# Mutants of a minibinder against an alkyl hydroperoxide reductase family protein

The target was the alkyl hydroperoxide reductase / thiol specific antioxidant / Mal allergen protein from Herpetosiphonaceae.

Target sequence: MQTLQAGTIVPNFTLQTAMGERFSRSDLRGKAALVIVFLPAYDGLNPTYLANLSTAVQRWSHEQKAVVISAEALPPTEGLIVLRDPEAKVMAQFLGEGKGGWFITDRYGELYAQGQALSTADLPKPMSLSEWLEYVNMRCSG

Starting binder sequence: NERHRRLLRRLARRLIASHKAEGNKVTYHAEDGRLYITATNPAGESQIFQVEPFPEEDADLDAQ

Computed backbone of the complex, before any changes:
Amino acid sequence: MQTLQAGTIVPNFTLQTAMGERFSRSDLRGKAALVIVFLPAYDGLNPTYLANLSTAVQRWSHEQKAVVISAEALPPTEGLIVLRDPEAKVMAQFLGEGKGGWFITDRYGELYAQGQALSTADLPKPMSLSEWLEYVNMRCSG
Amino acid sequence: NERHRRLLRRLARRLIASHKAEGNKVTYHAEDGRLYITATNPAGESQIFQVEPFPEEDADLDAQ
């Protein structure tokens, strides 16, 4: 089982939204702390999770972003950067043989917390992700 | 920073508690300034979480 080395800068990647818009993690370097979520295989809980995450993100500053990555095409969701990884290549860079997971970084991509998720139910509740970003912000504003 | 450490311990406790509430067995230990948390479901499948930086002196998350 493989996870990213702690204390590292997470991999850069470029992926597209369902509408074909390009997004690279480096576009936000120096600008926003990130929650990066790799959804496990599609299940009936994905839509509810995305809606709850969207609600939580409405309270975030513009210097905090949520990126949701899935092999499946997912609908655009307000406040979220929703990306397709149809061959799971980016997921493999982050998780190796893992099926889903989450990563919290500062605005430079330095890793603060990570975890695996076997199903959507295993992902942190969005309010917990908000608290991780609060911690990152406190650390960075020093 | 005392507030950083309190928030970090609270976040770690919440991860542990949520997995215990799902019926998972949870172990944890600190090593090399990181906290490692392992949640194992009844089928024996494990998920690993890592938190950094985590002072090793804070790793007694069951302390009252």

All structures and effects described here came from computational prediction, and none was measured.

## F49I

F49I, in the binder's third strand, was predicted to strengthen binding greatly. With Phe49, the binder could not be placed reliably on the target, whereas Ile49 settled against target Trp102 and Gly115. This suggests a space suited to a branched aliphatic side chain but too tight for a ring. The mutant became the parent sequence.

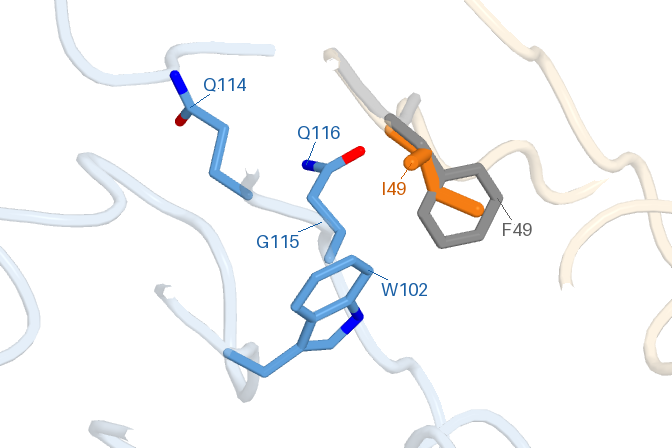
F49I, with the old side chain in gray, the new one in orange, and target Trp102, Gln114, Gly115 and Gln116 in blue. Dashes in these pictures mark polar contacts in a single prediction; the discussion ignores those that don't recur across predictions.

## L8W, L11W, E22Y and Q47A

Together, L8W, L11W, E22Y and Q47A gave much lower predicted affinity. On the binder's helix, Trp8 still met target Trp132 and Tyr135, but Trp11 left Tyr135 and reached target Trp102 and Ser128. Tyr22 removed a negative charge near target Asp122, while Ala47 lost the glutamine's contacts with Asp122 and Leu118. The tryptophans may have crowded the helix, though no mutation could be blamed individually.

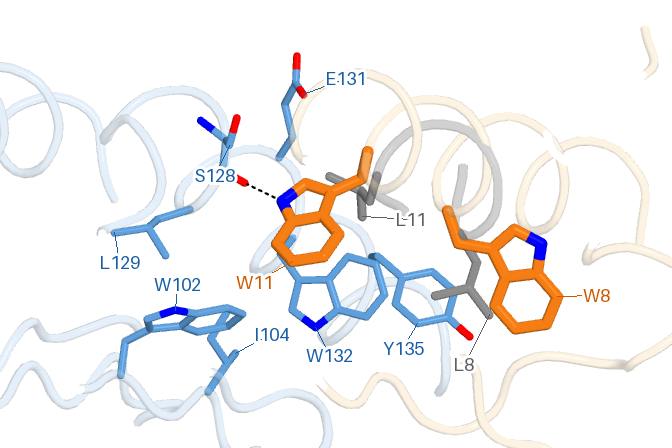
L11W and L8W beside target Trp102, Ser128, Glu131, Trp132 and Tyr135.

## Q47V

The predicted effect of Q47V, in the third strand, was positive. Gln47 had lain against target Gln116, Leu118 and Asp122, hydrogen bonding to the last. Valine gave up that bond but kept those neighbours and added target Ala117. Its nonpolar surface and preference for strands probably outweighed the loss, and it was carried forward.

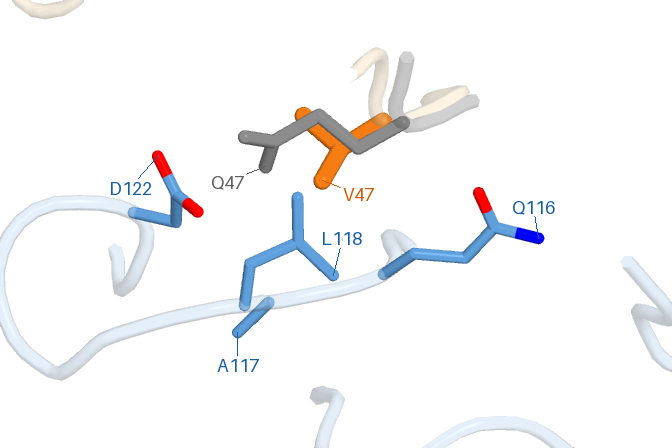
Q47V with target Gln116, Ala117, Leu118 and Asp122.

## L8W, N41W, E45F and I49Y

Combining L8W, N41W, E45F and I49Y was expected to hurt badly. In the parent sequence, Leu8 met target Trp132 and Tyr135, Asn41 and Glu45 lay by target Leu118, and Ile49 met target Trp102 and Gly115. With aromatics at these positions, no dependable binding arrangement emerged, leaving no new contacts to interpret.

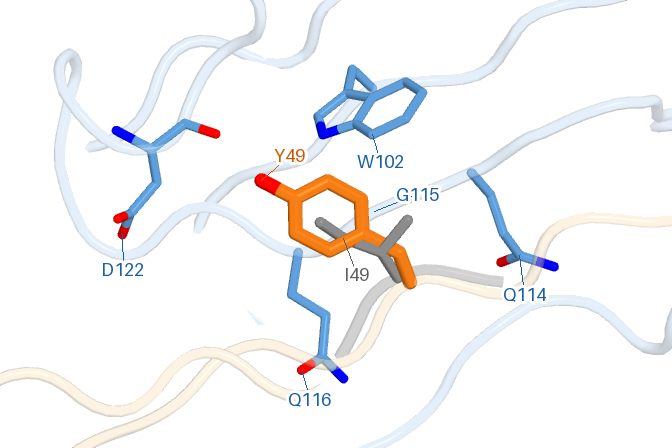
I49Y, overlaid on the earlier design's pose, near target Trp102, Gly115 and Asp122.

## S18Q

S18Q, in the helix, left predicted affinity about the same. Ser18 had only grazed target Lys125. The longer glutamine hydrogen bonded to the target backbone at Ala121, Leu123 and Lys125 and rested against Pro124. Desolvating and ordering a flexible amide may have offset those gains, and the parent sequence was retained.

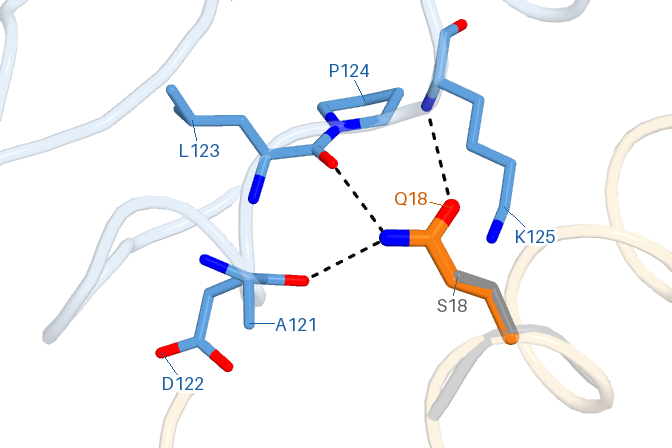
S18Q alongside target residues Ala121 through Lys125.

## L8K, E22F, V47T and Q50Y

The mutant carrying L8K, E22F, V47T and Q50Y was predicted to weaken binding. The binder shifted on the target. Its Gln50 had paired backbones with target Gln114, but Tyr50 sat against target Trp132 and Tyr135 instead. Lys8 lost Trp132, and Phe22 took over much of the surface that Val47 had covered. The new arrangement apparently did not repay the lost strand pairing.

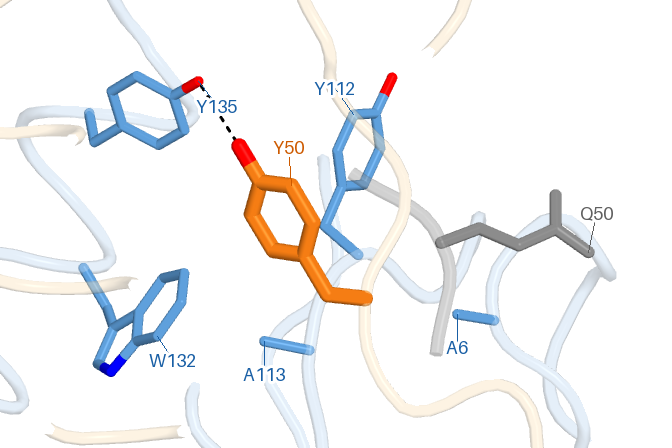
Q50Y, with the old binder overlaid on the new pose, near target Tyr112, Trp132 and Tyr135.

## R14N

The helix mutation R14N had an essentially neutral predicted effect and was not kept. Arg14 had formed a salt bridge with target Glu131, which asparagine scarcely reached. The bridge therefore seemed dispensable, as is common where water competes for the charges.

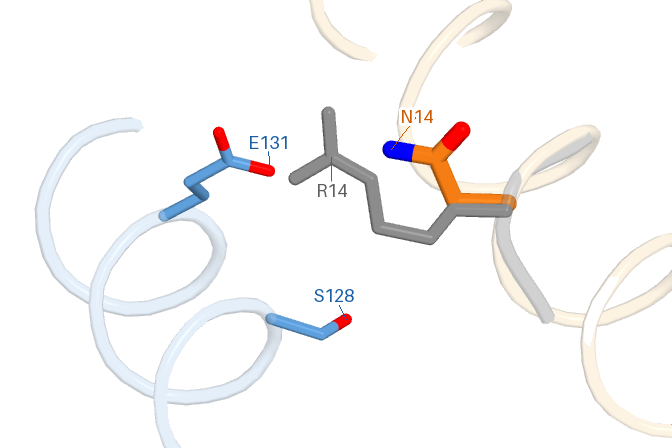
R14N next to target Ser128 and Glu131.

## L8I, L11A, S46V and E52I

Predicted affinity was far lower with L8I, L11A, S46V and E52I. Leu11 had spanned target Glu131, Trp132 and Tyr135, while alanine reached only Trp132. Ile8 kept the leucine's partners, and Val46 remained peripheral. Ile52 preserved backbone pairing with target Tyr112 but lost a hydrogen bond to target Gly7. A gap at binder position 11 is a plausible cause, although it was not isolated.

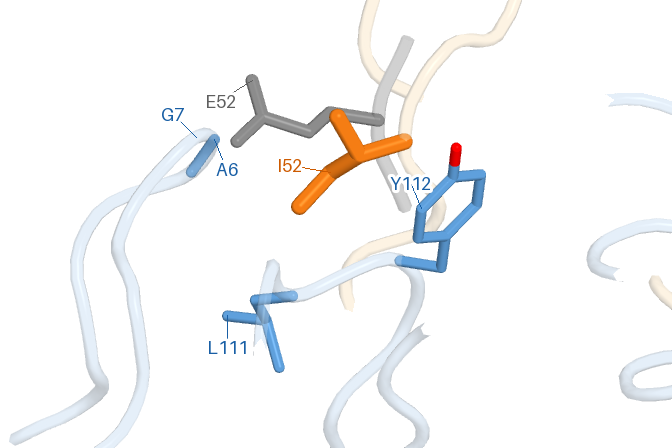
E52I among target Ala6, Gly7, Leu111 and Tyr112.

## R14A, S18Q, V51I and E52A

R14A, S18Q, V51I and E52A were jointly expected to help. Gln18 again bonded to the target's loop backbone, and Ile51 offered target Trp132 a slightly larger hydrophobic side chain than valine had. Ala14 gave up the salt bridge to target Glu131, and Ala52 lost the bond to target Gly7 while staying paired with Tyr112. Since S18Q alone had been neutral, the gain presumably needed another mutation or the combination. All four entered the parent sequence.

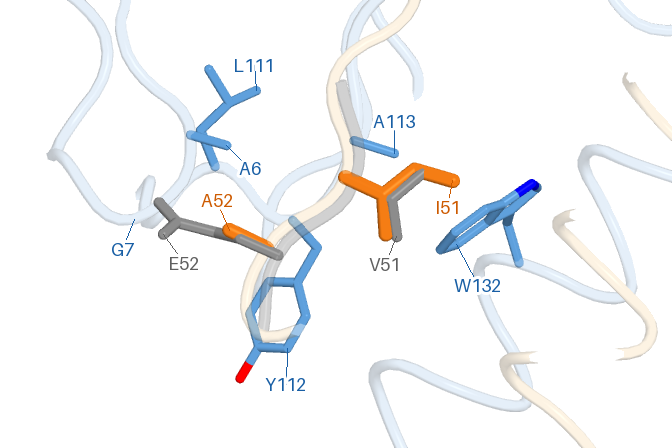
E52A and V51I with target Ala6, Gly7, Tyr112 and Trp132.

## R3I

R3I, near the start of the helix, was expected neither to help nor to hurt. Arg3 had leaned on target Met138, and the shorter isoleucine only brushed it. This edge contact appeared to matter little, and arginine stayed.

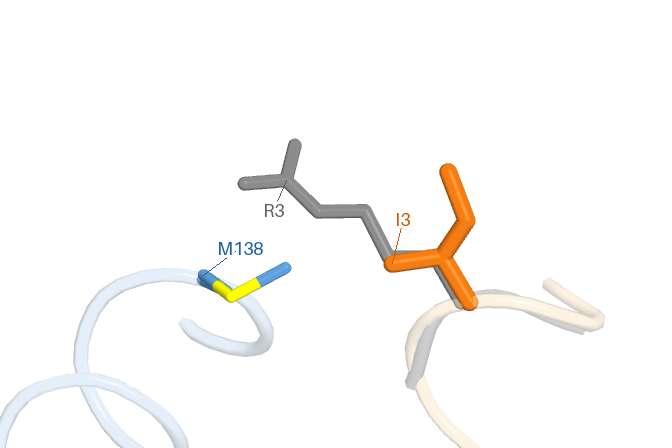
R3I beside target Met138.

## I51W

I51W had a negative predicted effect. Tryptophan kept the isoleucine's contact with target Trp132 and added Ala113. However, binder Leu8, Leu11 and Gln18 lost their packing against target Trp132, Tyr135 and Pro124, respectively. A bulky ring on the strand seems to have disturbed the seating of the neighbouring helix.

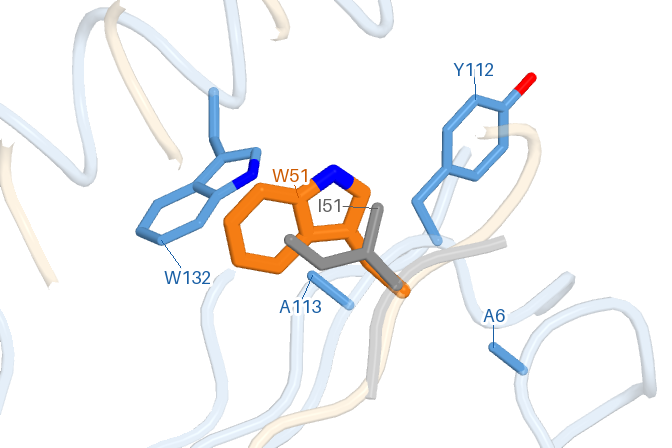
I51W with target Ala6, Tyr112, Ala113 and Trp132.

## R34S, N41Y, Q50M and I51Y

Introducing R34S, N41Y, Q50M and I51Y lowered predicted affinity. Tyr51 replaced Gln50 as the backbone partner of target Gln114, while Met50 faced target Trp102 and Trp132, suggesting that the strand had slipped in register. In the binder's second strand, Ser34 lost the arginine's hydrogen bond to target Ala6, and Tyr41 gained one to target Asp122. Their separate contributions remained unknown.

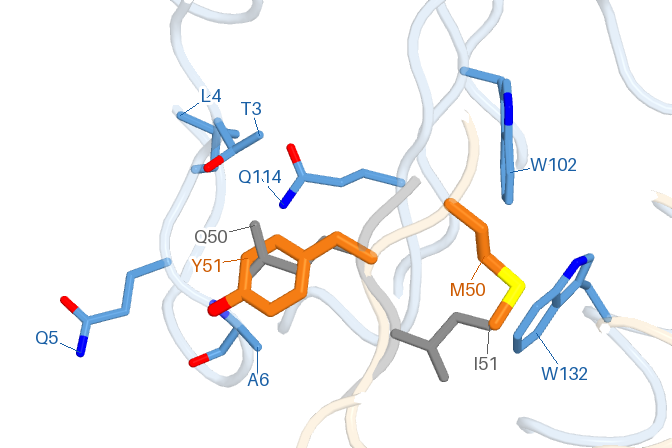
Q50M and I51Y near target Ala6, Trp102, Gln114 and Trp132.

## L15R

With L15R in the helix, predicted affinity hardly moved. Arginine kept the leucine's contacts with target Trp102 and Pro124, lost Trp132, and hydrogen bonded to target Ser128. Its aliphatic stem probably stood in for much of the leucine. The mutation was not adopted.

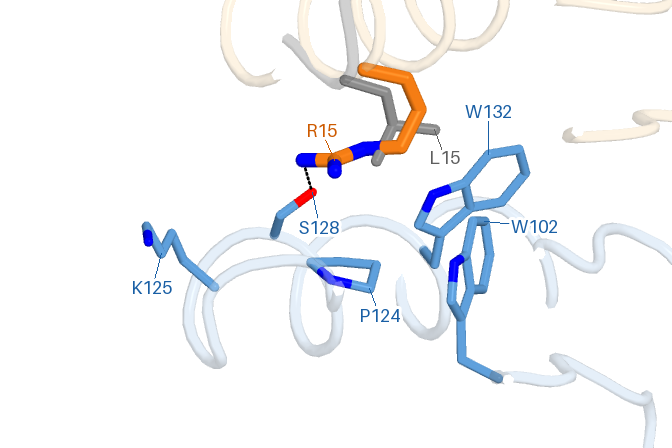
L15R among target Trp102, Pro124, Ser128 and Trp132.

## I49Y

On its own, I49Y was predicted to weaken binding severely. Like isoleucine, tyrosine touched target Trp102, and it also reached Gly115 and hydrogen bonded to the Asp122 backbone. Yet binder Leu15 lost target Trp132, and binder Gln18 lost target Pro124. Taken with the starting phenylalanine, this suggests that a ring fitted poorly here even when it added contacts.

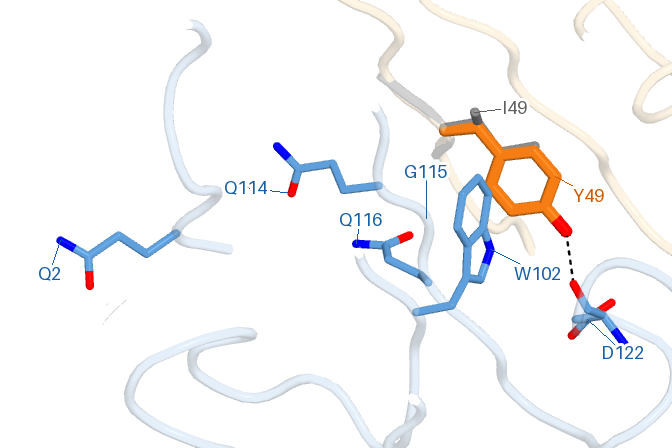
I49Y with target Trp102, Gly115, Gln116 and Asp122.

## H4I

H4I made little difference to predicted affinity and was left out. Early in the helix, His4 had contacted target Met138 and Arg139. Isoleucine kept both and added Tyr135, so the local contacts did not explain the lack of benefit.

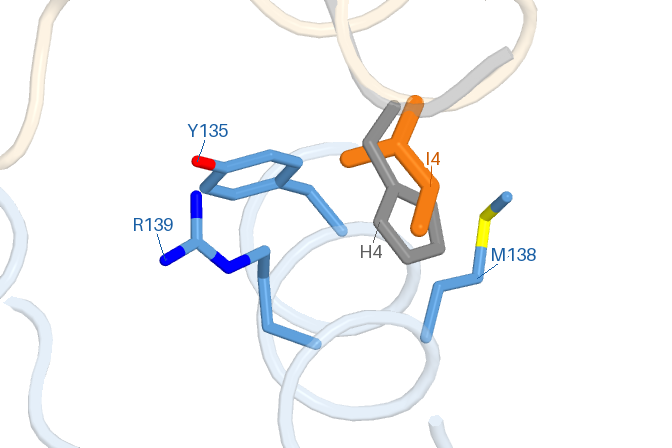
H4I against target Tyr135, Met138 and Arg139.

## L7M

The predicted effect of L7M was neutral, and the parent sequence stood. Leu7 had rested on target Tyr135, and the longer methionine also reached Glu134 and Met138. Extra coverage along this part of the target helix seemed to add little.

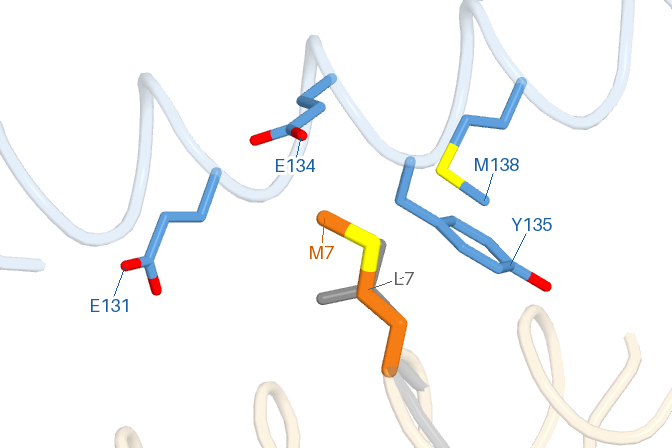
L7M beside target Glu131, Glu134, Tyr135 and Met138.

## L8T, Q18Y, R34Y and Q50N

L8T, Q18Y, R34Y and Q50N together had a strongly negative predicted effect. Thr8 largely withdrew from target Trp132 and Tyr135, and Tyr18 lost the glutamine's bonds to target Leu123 and Lys125. Asn50 still paired with target Gln114 but no longer bonded to target Gln2 or Ala6, whereas Tyr34 kept the arginine's partners. Losses along both helix and strand probably accumulated.

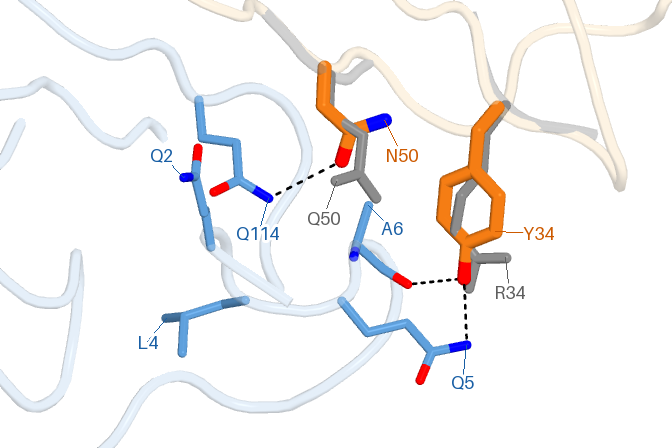
Q50N and R34Y near target Gln2, Gln5, Ala6 and Gln114.

## H4E, L7F, R34Y and A52F

The mutant with H4E, L7F, R34Y and A52F roughly matched the parent sequence in predicted affinity and did not replace it. Glu4 formed a salt bridge with target Arg139, and Phe7 spread beyond target Tyr135 to Glu131, Glu134 and Met138. Tyr34 added a hydrogen bond to target Gln5, and Phe52 stayed paired with target Tyr112. These positions looked tolerant, though opposing effects could have cancelled.

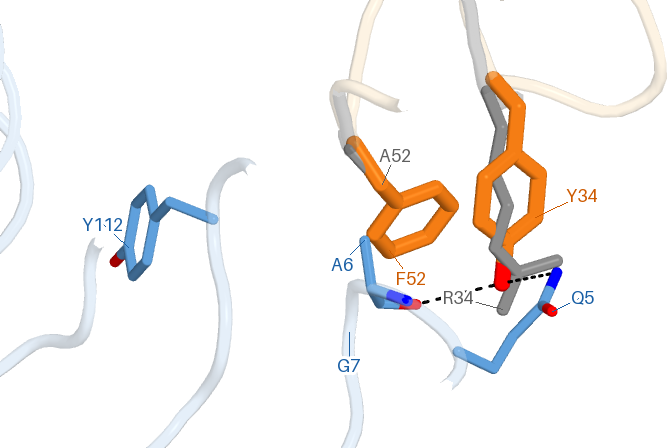
A52F and R34Y with target Gln5, Ala6, Gly7 and Tyr112.

## What the predictions favor

The best design overall carried R14A, S18Q, Q47V, F49I, V51I and E52A. It had a confidently modelled interface and much higher predicted affinity than the start.

Final binder sequence: NERHRRLLRRLARALIAQHKAEGNKVTYHAEDGRLYITATNPAGESVIIQIAPFPEEDADLDAQ

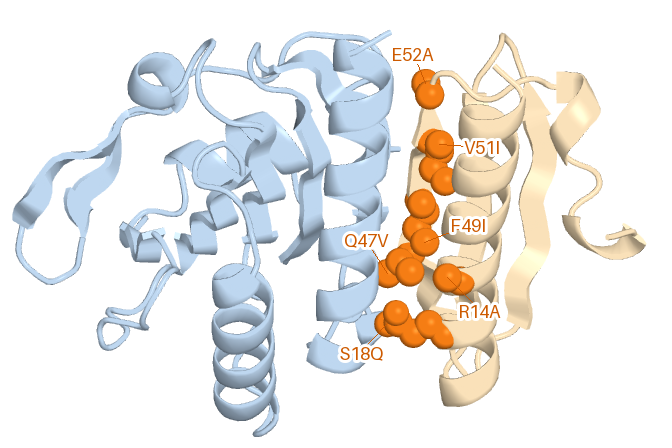
The whole final complex, with the target in pale blue, the binder in pale orange, and side chains that differ from the start as orange spheres.

The predictions favor a binder whose third strand extends the target's sheet, with positions 48, 50 and 52 pairing with the backbones of target Gln116, Gln114 and Tyr112. The alternating positions suit branched aliphatic side chains: valine at 47 beside target Leu118, isoleucine at 49 on target Trp102, and isoleucine or valine at 51 on target Trp132.

On the binder's helix, they favor keeping leucines at 8 and 11 against target Trp132 and Tyr135, although these were changed only in combinations. Glutamine at 18 can bond to the target's loop backbone, but gave no predicted gain alone. Binder positions 3, 4, 7, 14 and 15 tolerated the single mutations tried.

The clearest things to avoid are aromatic rings at binder position 49 and tryptophan at 51. Combinations that replaced binder Gln50 also lowered predicted affinity. This target appears to favor side chains sized to let helix and strand sit on it together, over larger ones that gain contacts at their neighbours' expense.